# Fitting an antibody to a DUF465 protein

How can an antibody grip a surface crowded with carboxylates, yet interrupted by basic side chains, leucines and exposed backbone? Charged groups give up water on binding, so each needs a well-placed partner. That is the problem posed by this site on a DUF465 domain-containing protein from Sphingomonadales.

Target sequence: MSEHGQDLHSLFPQATDRLHDLKLNDAHFRTLADRYHALLGEITPIEDGTAPASDERLEDLKKQRLALLDQIGTLIAAEPA

Starting antibody Fv: VH: QVQLQQSDAELVKPGASVKISCKASGYMFIVSNIHWAKQKPEQGLEWIGYILPFAGIVKYNEKFKGKATLTADKSSSTAYMQLNSLTSEDSAVYFCKRDGMRHWGQGTTLTVSS VL: DIQMTQSPASLSVSVGETVTITCRASENIDKYVAWYQQKQGKSPQLLVYAISRLADGVPSRFSGSGSGTQYSLKINSLQSEDFGSYYCQHNDGGTITFGGGTRLEIK

A model of the two together, with the target as the first chain:
Amino acid sequence: MSEHGQDLHSLFPQATDRLHDLKLNDAHFRTLADRYHALLGEITPIEDGTAPASDERLEDLKKQRLALLDQIGTLIAAEPA
Amino acid sequence: QVQLQQSDAELVKPGASVKISCKASGYMFIVSNIHWAKQKPEQGLEWIGYILPFAGIVKYNEKFKGKATLTADKSSSTAYMQLNSLTSEDSAVYFCKRDGMRHWGQGTTLTVSS
Amino acid sequence: DIQMTQSPASLSVSVGETVTITCRASENIDKYVAWYQQKQGKSPQLLVYAISRLADGVPSRFSGSGSGTQYSLKINSLQSEDFGSYYCQHNDGGTITFGGGTRLEIK
């Protein structure tokens, strides 16, 4: 199932190597990424029209997704130790 | 409340280009895809493509590659579709819609006339 | 890549009749089917999603059904406000395909 271009590699196309490094070496990143992907699994069916949701609930889920993207973006921009 | 407000109808000559706008309000513009569709009189709807404004990611229906160019301006919460090398076959109503199922713009009529 | 073949292309019917509109997908599309109603000069309005779930405010005389490659929209006891065009739609992870449409006219 396509994720509407919302997968992390699509959103951060110039950070492929950094994302791989974070996935291997940063437990906090893995926690955030897992939560992000869980939100995609909830949002994508609603946007595809296979799961019900009110506009209000869908907007709330998307706000949560953005909050995780902000945190992930901070880790991407931080220098590795 | 979600609203997608499209630019006014256009009357243009063959060979010209046009840029149709879709201004979004009532939601977080950068996190949802904006789709575009074409509807000719007496014909059905055709999907043109989408843009994800957060990263400028675009996906096109192959039929419209080279004809349509999708862009977005995050600061104005506006998506744009440019149509190039216009012919009478491009005369149609063009809709934007947000990803999901419910929210459509009101449509923009394009007339290409010599 | 998925094609949606909608039939009939048009129907002339009277108020009170029951109408069935069908869409055939070129391959199994599971639950990714929606139906829209469009009045002339207006944008499409969602009627049904996930095959059979009615959108908020849609009268119960509308129903959707189907599986695999065959999907239907049924309108029981047609009302005068139901005339217009109907489209099936498939959405595959952001890639949208519409059926060719059905124009429903007063007989």
């Amino acid at each position: 199932m396509s994720e509407h271009g919302q997968d992390l590699h699509s959103l951060f196309p110039q950070a492929t190597d950094r994302l791989h490094d974070l996935k291997l070496n940063d437990a906090h990143f893995r926690t955030l990424a897992d939560r992000y992907h869980a939100l995609l699994g909830e949002i994508t069916p609603i946007e595809d029209g296979t799961a019900p949701a009110s506009d209000e609930r869908l907007e709330d889920l998307k706000k949560q997704r953005l909050a995780l993207l902000d945190q992930i973006g901070t880790l991407i921009a931080a220098e590795p130790a | 409340q979600v609203q997608l407000q499209q630019s006014d109808a256009e009357l243009v000559k063959p060979g010209a280009s046009v840029k149709i706008s879709c201004k979004a309000s009532g939601y977080m513009f950068i996190v949802s895809n904006i789709h575009w569709a074409k509807q000719k009189p007496e014909q059905g709807l055709e999907w043109i493509g989408y843009i994800l404004p957060f990263a400028g990611i675009v996906k096109y229906n192959e039929k419209f590659k080279g004809k349509a160019t999708l862009t977005a301006d995050k600061s104005s919460s506006t998506a744009y579709m440019q149509l190039n090398s216009l012919t009478s076959e491009d005369s149609a109503v063009y809709f934007c819609k947000r990803d999901g199922m419910r929210h459509w713009g009101q449509g923009t009529t394009l007339t290409v006339s010599s | 890549d998925i094609q949606m073949t909608q039939s009939p292309a048009s129907l002339s019917v009277s108020v009170g009749e029951t109408v069935t509109i069908t869409c055939r997908a070129s391959e199994n599309i599971d639950k990714y089917v929606a139906w829209y109603q469009q009045k002339q000069g207006k944008s499409p309005q969602l009627l049904v999603y996930a095959i059979s779930r009615l959108a908020d405010g849609v009268p119960s005389r509308f129903s959707g059904s189907g599986s695999g490659t065959q999907y239907s929209l049924k309108i029981n006891s047609l009302q005068s406000e139901d005339f217009g065009s109907y489209y099936c739609q498939h959405n595959d992870g952001g890639t949208i395909t519409f059926g060719g449409g059905t124009r429903l006219e007063i007989k």

All structures and binding effects here are computed, not measured. Numbering is sequential along each chain. Each design is compared with the reference, the best design so far.

At the start, the heavy chain meets the target's helical stretch from Asp55 to Leu66, and the light chain covers its Asp48 to Pro52 segment. Both reach its N-terminal region.

## Heavy-chain Arg98Gly

Is the Arg98Gly variant predicted to bind less or more avidly than the reference?

Result: About equally avidly. In CDR-H3, Arg98 lies near the like-charged target Lys62, whereas glycine makes no steady contact. Relief of that repulsion may be offset by lost hydrogen bonds to target His4 and Glu47. The reference stays.

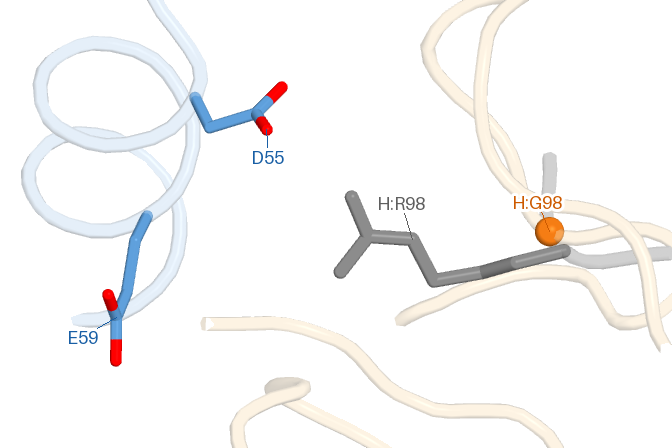
Heavy-chain Arg98Gly near target Asp55 and Glu59, with the old side chain gray, the new orange and target residues blue. In every panel, a dashed line is a polar contact in that particular model; only those that persist from model to model count as bonds in the text.

## Heavy-chain Arg102Gln

If Arg102Gln were the only difference, would predicted binding remain the same?

Result: No, it would increase. This CDR-H3 arginine forms a salt bridge with target Asp55, while glutamine has no steady contact. Heavy-chain Asp99 gains packing on target His4. The contacts do not readily explain the gain, though the bridge may not repay the cost of desolvating its charges. This design becomes the reference.

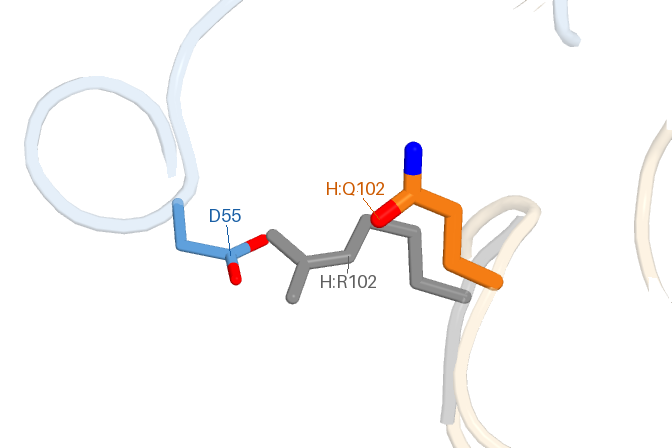
Heavy-chain Arg102Gln beside target Asp55.

## Heavy-chain Met28Thr / light-chain Gly93Ser

How would this pair change the modelled interaction?

Result: It would strengthen it. In CDR-H1, Thr28 keeps methionine's contacts with target Glu59 and Lys63. In CDR-L3, Ser93 adds a hydroxyl bond to target Asp48 but loses glycine's backbone bonds to Ser2 and His4.

The pose shifts, and heavy-chain Arg98 and Asp99 now form salt bridges with target Glu59 and Lys62, respectively. Better charge pairing may explain the gain, though neither substitution can be credited alone. Both are carried forward.

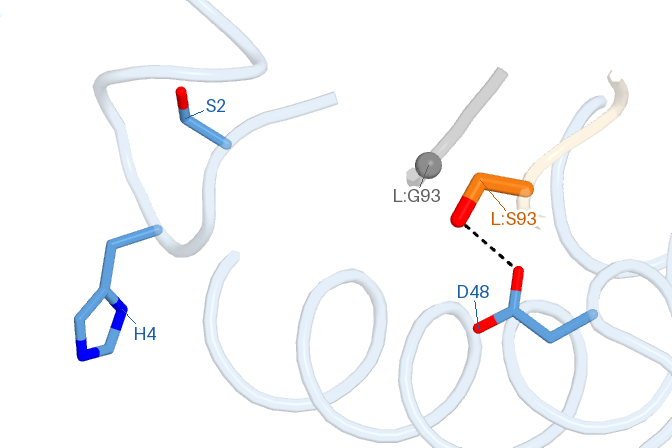
Light-chain Gly93Ser with target Ser2, His4 and Asp48.

## Light-chain Tyr32Phe/Arg53Glu

Should this variant be expected to bind less or more avidly?

Result: Far less avidly, and no reliable pose emerges. In the reference, Tyr32 of CDR-L1 lies along target Gly49 to Pro52, and Arg53 of CDR-L2 rests on Pro52. Losing the hydroxyl could matter, as could bringing a carboxylate toward an acidic target. Neither substitution is kept.

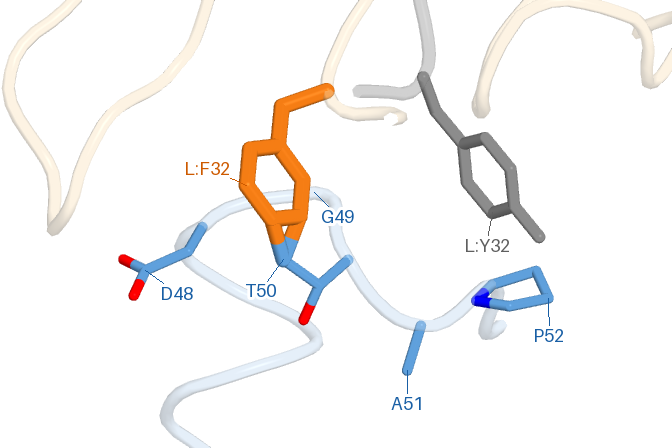
Light-chain Tyr32Phe beside the target segment from Asp48 to Pro52.

## Heavy-chain Gln102Asp

With only Gln102Asp changed, would computed binding stay the same?

Result: No, it would fall sharply, leaving no dependable pose. In the current reference, Gln102 packs against target Asp55 and bonds to it through its backbone. Aspartate would put two negative charges close together, a likely source of repulsion. Glutamine stays.

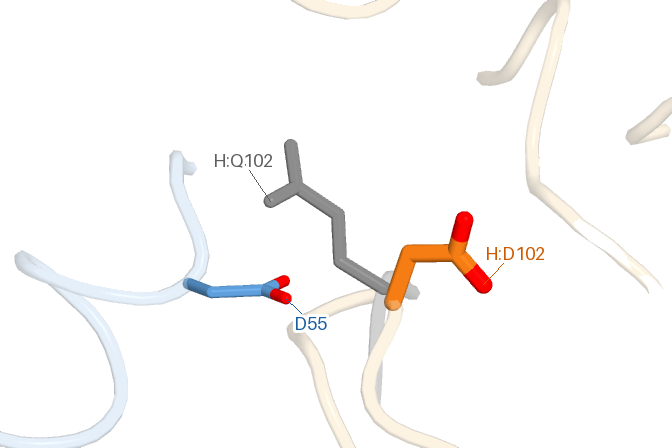
Heavy-chain Gln102Asp, laid onto the reference pose beside target Asp55.

## Heavy-chain Leu52Gln / light-chain Asn91Leu

What would these substitutions do to the predicted interaction?

Result: They would strengthen it. In CDR-H2, Leu52 only grazes target Arg65, whereas glutamine's amide hydrogen-bonds to target Gln6. In CDR-L3, Leu91 trades asparagine's bond to the target Glu47 backbone for packing on that residue. Nearby, light-chain Ser93 and Gly94 gain backbone bonds to target His4 and Glu47, respectively. Either substitution could be responsible, and both enter the reference.

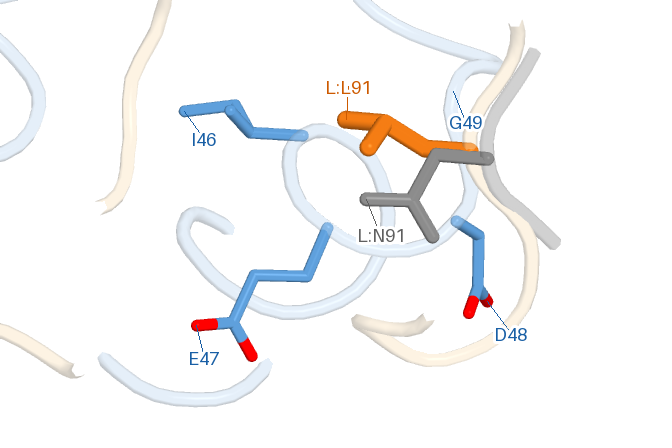
Light-chain Asn91Leu with target Ile46, Glu47, Asp48 and Gly49.

## Heavy-chain Asn33Lys/Phe54Tyr/Ile57Leu

Is this design predicted to bind less or more avidly than the reference?

Result: Far less avidly. Asn33 of CDR-H1 hardly reaches target Glu47 and Lys62; lysine pairs with the first but brings like charge near the second. In CDR-H2, Tyr54 preserves packing on target Leu66 and Leu69, and Leu57 settles on Gly5, which isoleucine only brushes. The added charge is a plausible but unproven culprit. The reference stands.

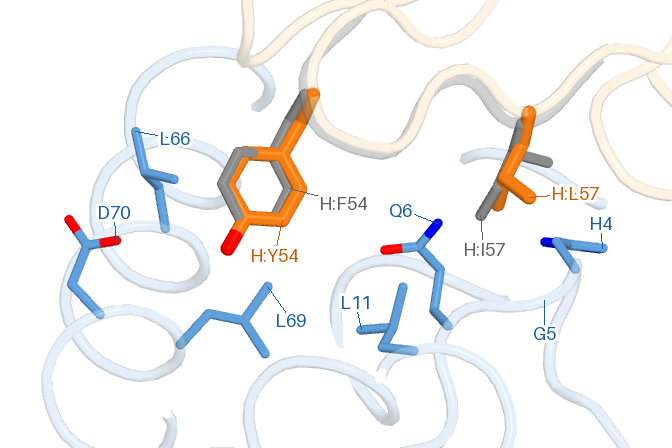
Heavy-chain Phe54Tyr and Ile57Leu with target residues including Gly5, Leu66 and Leu69.

## Heavy-chain Gln102Arg

If this reversion were the only difference, would modelled binding be unchanged?

Result: No, it would decrease greatly. Arginine regains its salt bridge with target Asp55 in place of glutamine's packing and backbone bond. The pose shifts, breaking the bridge from heavy-chain Asp99 to target Lys62 and the backbone bond from heavy-chain Met101 to Asp55. One ion pair apparently comes at the expense of a wider network. Glutamine is retained.

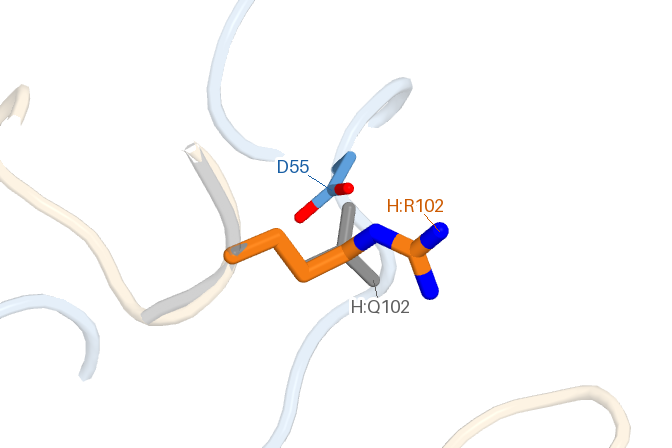
Heavy-chain Gln102Arg at target Asp55, with the reference binder laid onto the new pose.

## Light-chain Tyr32Thr/Asp92Ile/Gly94Lys

How would this trio alter the computed interaction?

Result: It would weaken it. Thr32 hydrogen-bonds to target Gly49 but lacks the ring's packing on Thr50, Ala51 and Pro52. In CDR-L3, position 92 remains marginal with either side chain, and Lys94 adds a salt bridge to target Glu47. The lost aromatic cover may outweigh that bridge. None is carried forward.

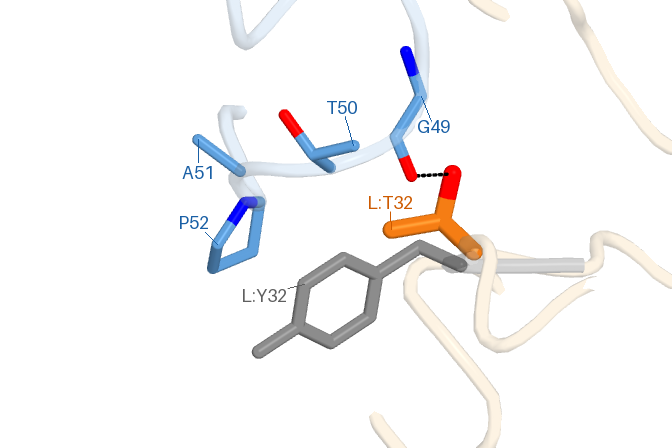
Light-chain Tyr32Thr beside target Gly49, Thr50, Ala51 and Pro52.

## Light-chain Lys31Asp/Arg53Asp

Would this variant be expected to hold the target less or more avidly?

Result: Less avidly. In CDR-L1, Asp31 still touches target Gly49 but loses lysine's hydrogen bond to the Asp48 backbone. Asp53 gives up arginine's packing on target Pro52. Reversing two positive charges probably also suits this acidic region poorly. The reference is unchanged.

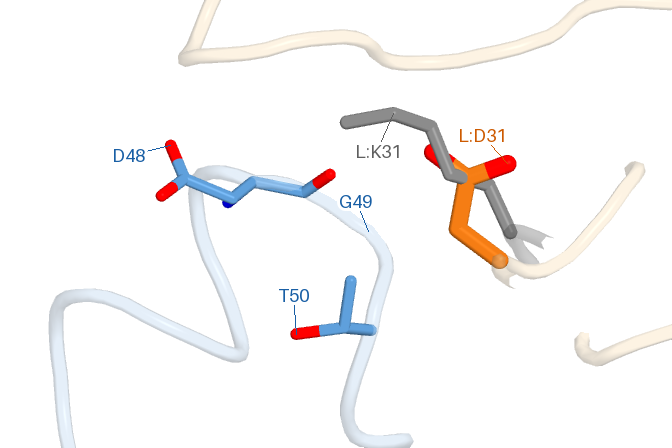
Light-chain Lys31Asp with target Asp48, Gly49 and Thr50.

## Light-chain Leu91Asn/Ser93Pro/Gly94Lys

With these three substitutions, would predicted binding remain the same?

Result: No, it would drop steeply, with no credible pose. In the reference, Leu91 and Gly94 contact target Glu47, while Ser93 bonds to target Glu3, His4 and Asp48. Proline lacks both a hydroxyl and a backbone NH and restricts loop shape, so it may disrupt this network, although its effect is not isolated. The design is set aside.

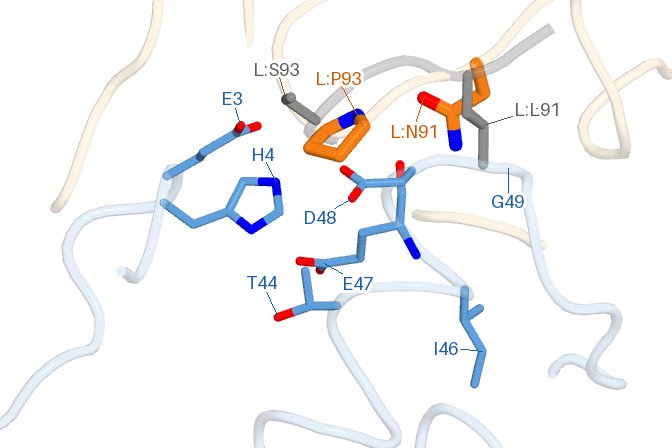
Light-chain Ser93Pro and Leu91Asn, laid onto the reference pose near target Glu3, His4, Glu47 and Asp48.

## Heavy-chain Phe54Tyr/Met101His / light-chain Gly94Ala

How would this combination change the modelled interaction?

Result: It would strengthen it. Tyr54 still packs on target Leu66 and Leu69, and His101 of CDR-H3 keeps the backbone bond to target Asp55. Ala94 retains glycine's bond to target Glu47, adds a backbone bond to His4 and packs on both, suggesting that a methyl group fits here.

Light-chain Tyr49 and Ala50 gain packing along target Pro52 to Ser54, while light-chain Leu91 loses its packing on Glu47. The credit cannot be divided, and all three substitutions join the reference.

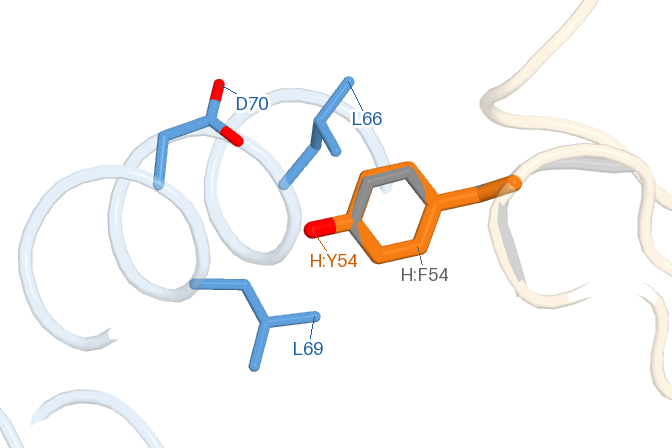
Heavy-chain Phe54Tyr with target Leu66, Leu69 and Asp70.

## Heavy-chain Tyr54Trp/Arg98Lys/Asp99Tyr

Is this variant computed to bind less or more avidly?

Result: Far less avidly, without a trustworthy pose. Tyrosine at 99 cannot form the salt bridge to target Lys62, the shorter Lys98 may reach target Glu59 less well, and tryptophan may crowd target Leu66 and Leu69. Any of these could contribute. The reference holds.

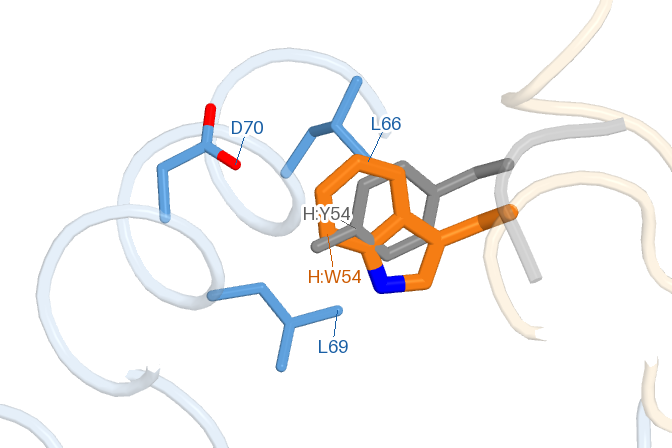
Heavy-chain Tyr54Trp with target Leu66, Leu69 and Asp70.

## Heavy-chain Ile57Leu/Gln102Arg

If only this pair differed, would expected binding stay the same?

Result: No, it would decrease greatly. Leu57, like isoleucine, merely skims the target's N-terminal region. Arg102 loses glutamine's hold on target Asp55 and scarcely reaches it, while light-chain Tyr49 loses contact with target Ala53 and Ser54. Arginine is the likelier cause, given its earlier effect alone. Neither is kept.

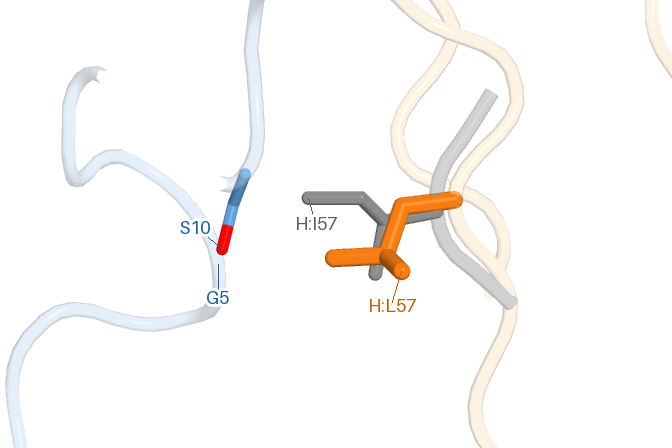
Heavy-chain Ile57Leu near target Gly5 and Ser10, with the reference binder laid onto the new pose.

## Heavy-chain Asn33Lys/Gln102Arg

What would this pair do to the predicted interaction?

Result: It would weaken it greatly. Lys33 bonds to the target His4 backbone, which asparagine does not, and Arg102 bridges to target Asp55. However, heavy-chain Gln52 loses its bond to target Gln6, and light-chain packing on target Pro52 and Ala53 thins. The longer cations seem to unsettle other contacts, though Arg102 alone could account for the loss. The reference stays.

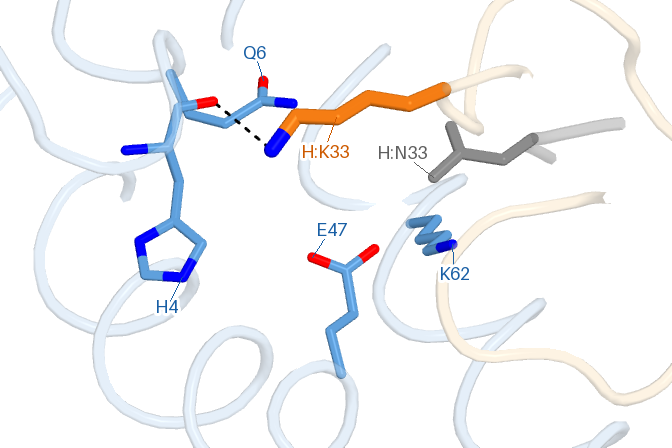
Heavy-chain Asn33Lys with target His4, Gln6, Glu47 and Lys62.

## What this target wants from a binder

The best design carries heavy-chain Met28Thr/Leu52Gln/Phe54Tyr/Met101His/Arg102Gln and light-chain Asn91Leu/Gly93Ser/Gly94Ala. It is predicted to bind far better than the start, through a confidently modelled interface.

Final sequence: VH: QVQLQQSDAELVKPGASVKISCKASGYTFIVSNIHWAKQKPEQGLEWIGYIQPYAGIVKYNEKFKGKATLTADKSSSTAYMQLNSLTSEDSAVYFCKRDGHQHWGQGTTLTVSS VL: DIQMTQSPASLSVSVGETVTITCRASENIDKYVAWYQQKQGKSPQLLVYAISRLADGVPSRFSGSGSGTQYSLKINSLQSEDFGSYYCQHLDSATITFGGGTRLEIK

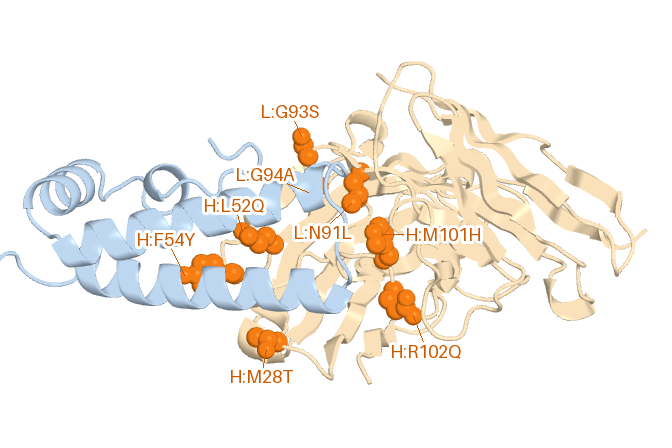
The final complex, with the target pale blue, the binder pale orange and side chains that differ from the start as orange spheres.

On the heavy chain, the predictions favor Arg98 and Asp99 paired with target Glu59 and Lys62, and neutral Gln102 against Asp55, the preference best supported by single substitutions. Nonpolar Ile30 and Val31 and an aromatic ring at 54 cover target Leu66, while an amide at 52 meets Gln6.

On the light chain, they favor Tyr32 and Tyr49 along target Gly49 to Ser54, with basic residues at 31 and 53. Small Ser93 and Ala94 offer backbone bonds to target His4, Glu47 and Asp48.

They disfavor arginine or aspartate at heavy-chain 102. More tentatively, since these appear only in combinations, they disfavor lysine at heavy-chain 33 or light-chain 94, acids at light-chain 31 or 53, proline at light-chain 93, and loss of light-chain Tyr32 or heavy-chain Asp99. Despite the site's acidity, an extra salt bridge is no guarantee of tighter predicted binding.